# Side-chain preferences of a minibinder against Protein ApaG

A tryptophan on a strand of the target, Protein ApaG, marks the spot where a 72-residue minibinder rests its C-terminal tail. The binder's third helix lies across neighbouring aromatic and aliphatic side chains. All structures and effects on binding described here are computed, not measured.

Target sequence: MKEFFQHAATTDGVTVRVAVNYLPEQSHPDAGKWFWVYHIRIENASHEPLRLRTRHWRITDGRGVVSHVDGEGVVGEQPLLAPGQSHDYVSGCPLTTPFGSMEGFYTFERADGEPAEVRIPFFPLAAPETAEGRSPR

Starting binder sequence: SMEEDFQGFEKRYKALMAVAPEEDKEEVRKLREKIVKAFKNGDSELFNKLLTKFIKLMLLILIKEGLFIEVS

Each variant carries a substitution in the binder and is compared with the working design, the best-ranked sequence up to that point.

## The C-terminal tail and the end of helix 3

V71→Q replaces a tail valine that lies against target W57, V69 and C93 and makes a backbone hydrogen bond to R55. Put simply, the binder is predicted to stick less tightly. Its placement becomes uncertain, perhaps because a polar amide suits this nonpolar patch poorly.

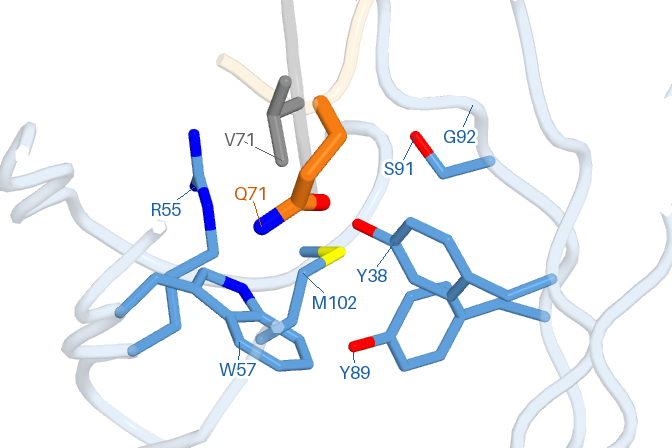
V71→Q, with the old side chain in gray, the new one in orange, and target residues including R55 and W57 in blue. In every panel, a dashed line is a polar contact in that particular model; some don't hold up in repeat predictions, and the text doesn't count them.

I63→V shortens a helix 3 residue that touches target Q26 and F35. Set against the working design, its computed affinity comes out behind. Valine keeps both partners, but binder K56, L60 and S72 lose contacts with target N21, E25 and Y38, respectively. The missing carbon may let the binder settle differently.

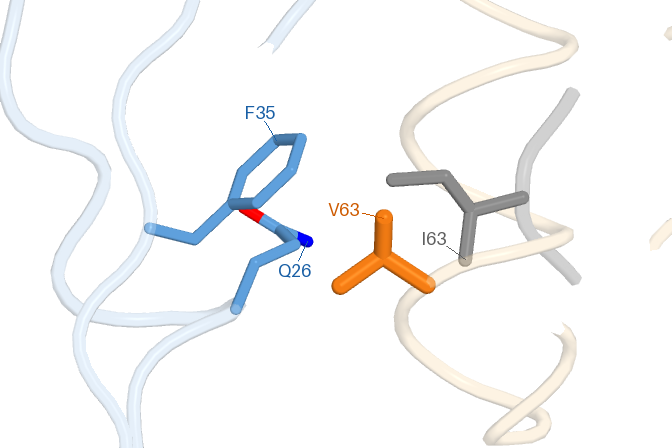
I63→V beside target Q26 and F35.

S72→Y alters the terminal serine, which makes backbone hydrogen bonds to target Y38, W57, Y89 and S91, bonds to the V75 backbone, and rests against R55, V74 and Y89. Predicted binding is severely impaired. No reliable bound arrangement emerges, suggesting that the ring is too large for this enclosed spot.

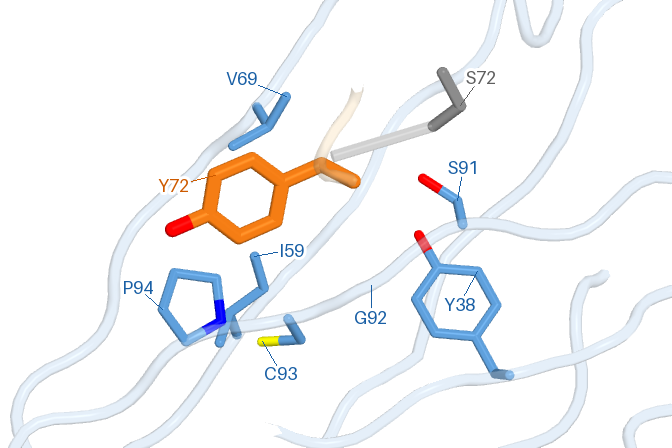
S72→Y with target Y38, I59, V69 and S91.

S72→T keeps the hydroxyl within that same network and adds only a methyl group. It renders the modelled binder far less sticky toward the target. Placement is again uncertain, so even a small branch may crowd the terminus.

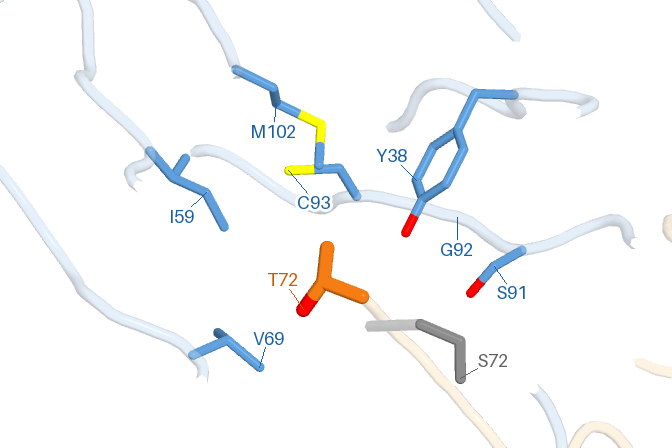
S72→T with target Y38, S91, C93 and M102.

L60→M exchanges a helix 3 leucine lying against target L23 and E25. The binder is expected to stick about as tightly as before. Methionine reaches the same residues, plausibly because it is flexible and similar in size. The working design keeps leucine.

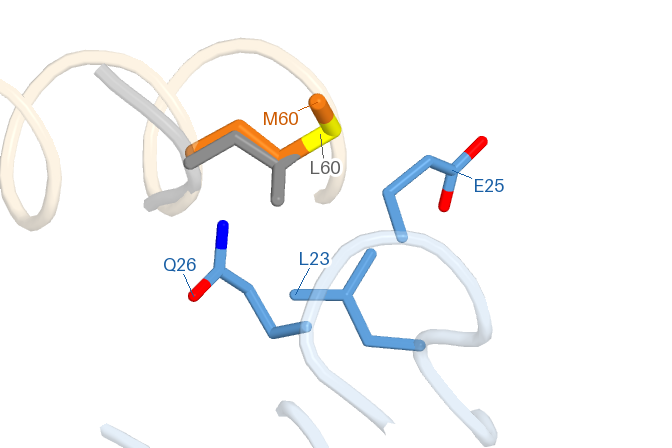
L60→M beside target L23, E25 and Q26.

F68→T removes a tail ring that covers target F35, S91 and G92. The variant's predicted affinity falls far behind. No dependable pose is found, and threonine is probably too small and polar to replace the aromatic packing.

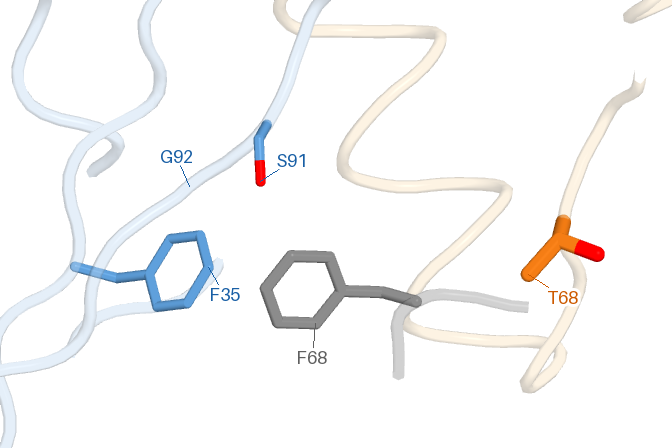
F68→T, overlaid on the earlier design's pose, with target F35, S91 and G92.

I63→M puts a longer, unbranched chain at the contact with target Q26 and F35. Computed binding is impaired, and the bound geometry is unresolved. Taken with the valine result, this suggests that both the size and the shape of isoleucine matter.

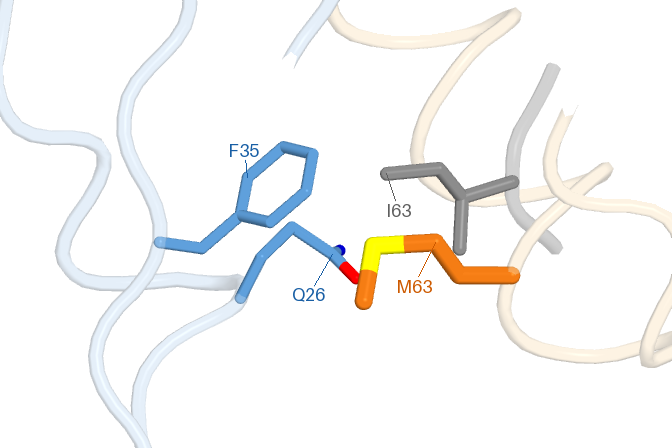
I63→M beside target Q26 and F35.

L60→F introduces a ring where leucine meets target L23 and E25. The substitution leaves the binder much less sticky in the prediction. Its contacts cannot be assigned reliably, but a rigid ring may fail to fit where methionine can bend.

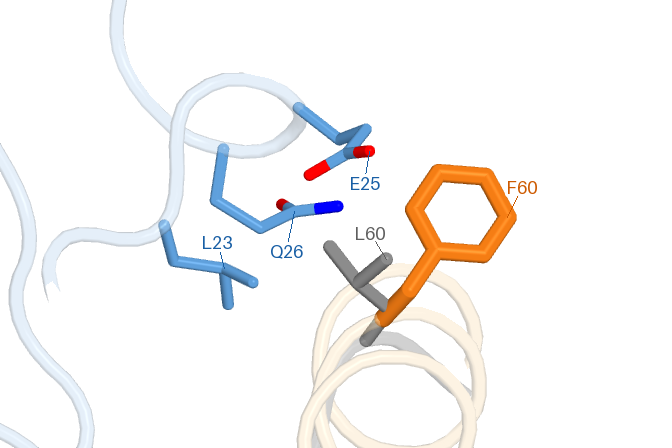
L60→F beside target L23, E25 and Q26.

E70→D shortens the tail glutamate that forms a salt bridge with target R55. The binder is predicted to hold on far less tightly, and it has no trustworthy placement. Since the charge is unchanged, reach or local backbone preference is the likelier cause.

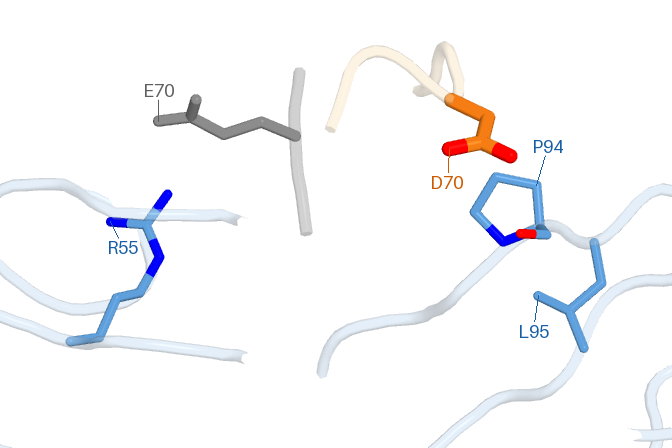
E70→D, overlaid on the earlier design's pose, with target R55, P94 and L95.

S72→N places an amide at the terminus, where serine bonds to target Y38, W57, V75, Y89 and S91. Modelled affinity comes out far behind that of the working design. The pose is uncertain, as with tyrosine and threonine, which points to a size limit that polarity does not offset.

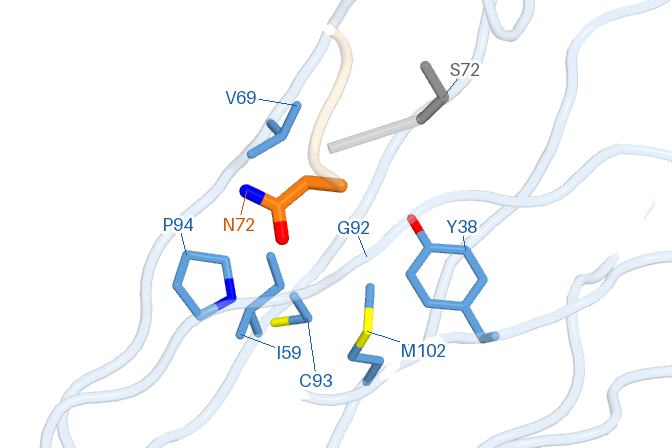
S72→N with target Y38, I59, V69 and C93.

V71→M lengthens the side chain facing target W57, V69 and C93 while keeping it nonpolar. Predicted binding is greatly impaired, with no well-defined complex. Glutamine and methionine are both longer than valine and lack its β-branch, so compact shape seems to matter beyond hydrophobicity.

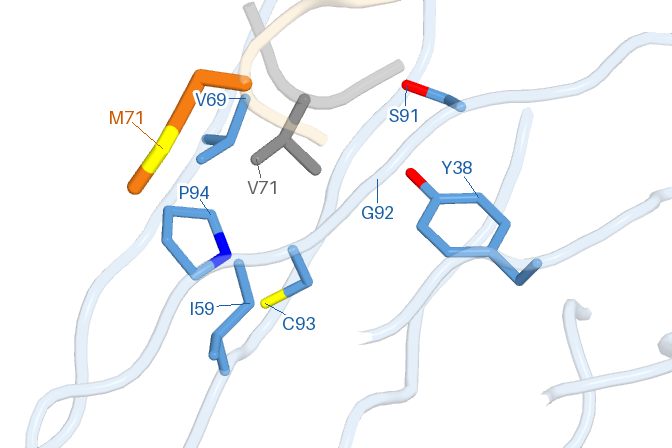
V71→M with target Y38, I59, V69 and C93.

## Helix 1

A15→K, still on the starting sequence, replaces an alanine with no consistent target contact. It renders the modelled binder far stickier toward the target. The lysine forms a salt bridge with target E77. In the tail, binder I69 and V71 gain backbone hydrogen bonds to target S91, and binder E70 meets target P94. The added charge pair may steady the whole binder, and K15 is carried forward.

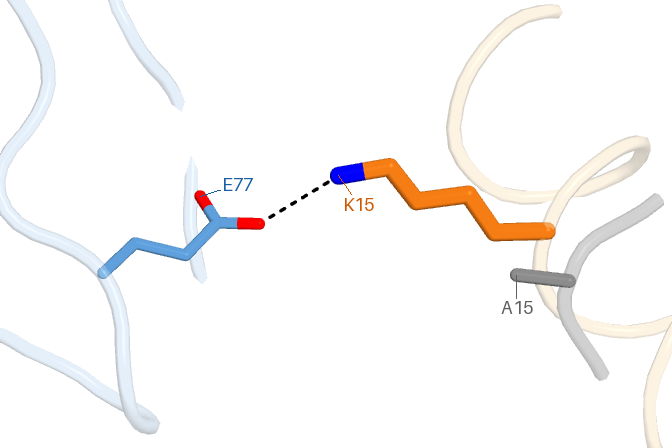
A15→K beside target E77.

## Along helix 3

L59→A trims a leucine that sits against target F35 and V37. Put simply, the binder is predicted to stick more tightly. Alanine only grazes target L23 and V37, while binder E70 gains contact with target F35 and binder S72 loses its packing against target Y89. Less bulk may help the helix and tail settle around F35, although the contacts do not establish this. A59 joins the working design.

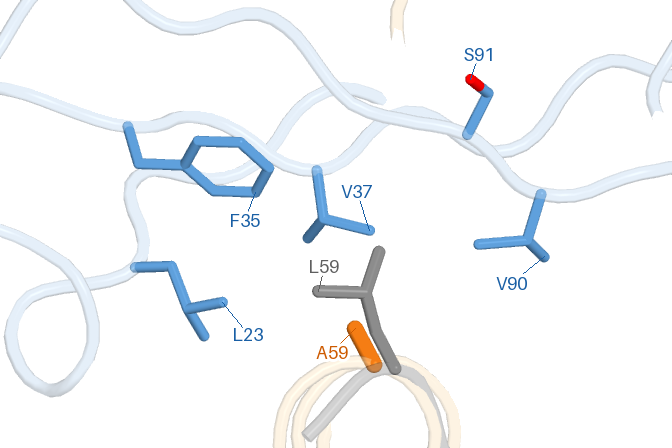
L59→A with target L23, F35 and V37.

S44→Q enlarges a serine that touches target M1. Computed affinity comes out about even. Glutamine merely brushes M1, which as the first residue of the chain probably offers little grip. Serine stays.

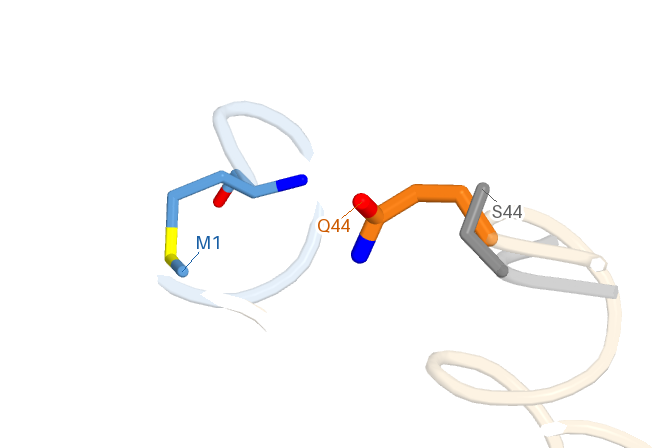
S44→Q beside target M1.

M58→I puts a branched side chain where methionine rests on target V90. Predicted binding is improved. Isoleucine keeps that contact, while binder E4 gains a backbone hydrogen bond to target R41, binder R12 meets target D88, and binder N48 bonds to the backbone of target K2. The less flexible side chain may seat the helices better, and I58 is retained.

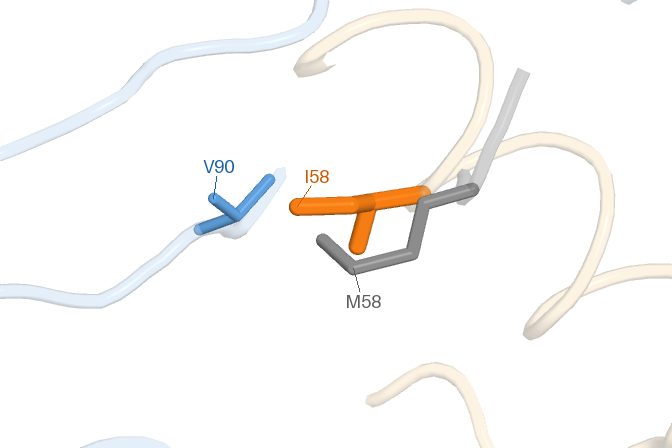
M58→I beside target V90.

S44→Q recurs in the I58 background, where the serine has no persistent target contact. It leaves the modelled binder about as sticky as before. Glutamine now lies against target M1, while binder K56 loses its hydrogen bond to the target Y22 backbone. These changes may be minor or may cancel, and serine again stays.

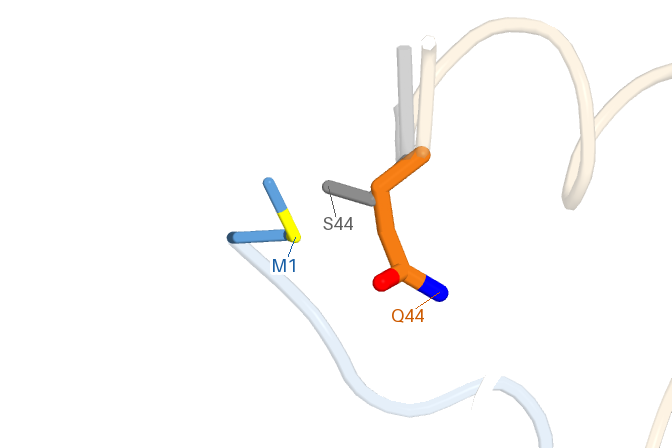
S44→Q with target M1.

K56→L replaces a lysine that lies along target N21 and L23 and bonds to the Y22 backbone. The binder is expected to stick much as it did. Leucine touches target N21, L23 and V37 but cannot make that bond. Binder E4, I58 and V71 also lose contacts with target R41, V90 and C93, respectively. The new nonpolar contact may offset these losses, and lysine is kept.

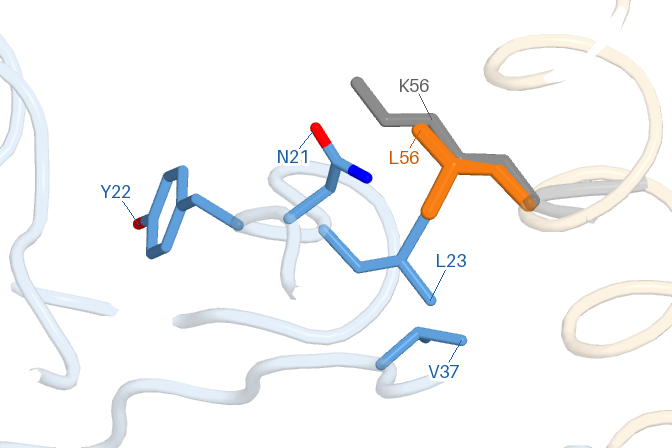
K56→L with target N21, Y22, L23 and V37.

## The interface as a whole

The best-ranked design is A15→K + M58→I + L59→A, which is predicted to bind far better than the starting sequence.

Final binder sequence: SMEEDFQGFEKRYKKLMAVAPEEDKEEVRKLREKIVKAFKNGDSELFNKLLTKFIKLIALILIKEGLFIEVS

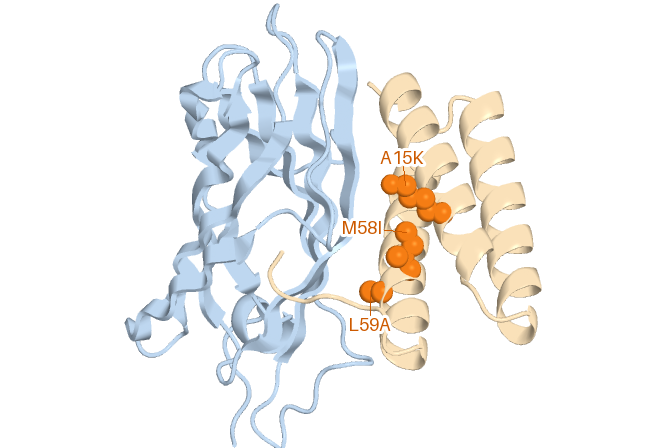
The final complex, with the target in pale blue, the binder in pale orange and the substituted side chains as orange spheres.

The predictions favor a closely fitted binder tail, with an aromatic F68 against target F35, a compact V71 against target W57, V69 and C93, and a small terminal S72 within its hydrogen-bond network. Glutamate is preferred to aspartate at binder position 70, although in the final complex it lies against target F35 and P94 instead of pairing with R55.

On the binder's helices, they favor lysine at 15 opposite target E77, isoleucine at 58 and 63, alanine at 59, and leucine or methionine at 60. Positions 44 and 56 tolerate the substitutions tried. Binder D5 pairs with target R41, binder L51 covers target F4, and binder I55 covers target H39 and V90, but no variant tests these contacts.

The predictions disfavor enlarging binder residues 71 or 72, shortening 70, replacing the ring at 68 with a small polar group, adding a ring at 60, or exchanging isoleucine at 63 for a shorter or unbranched chain.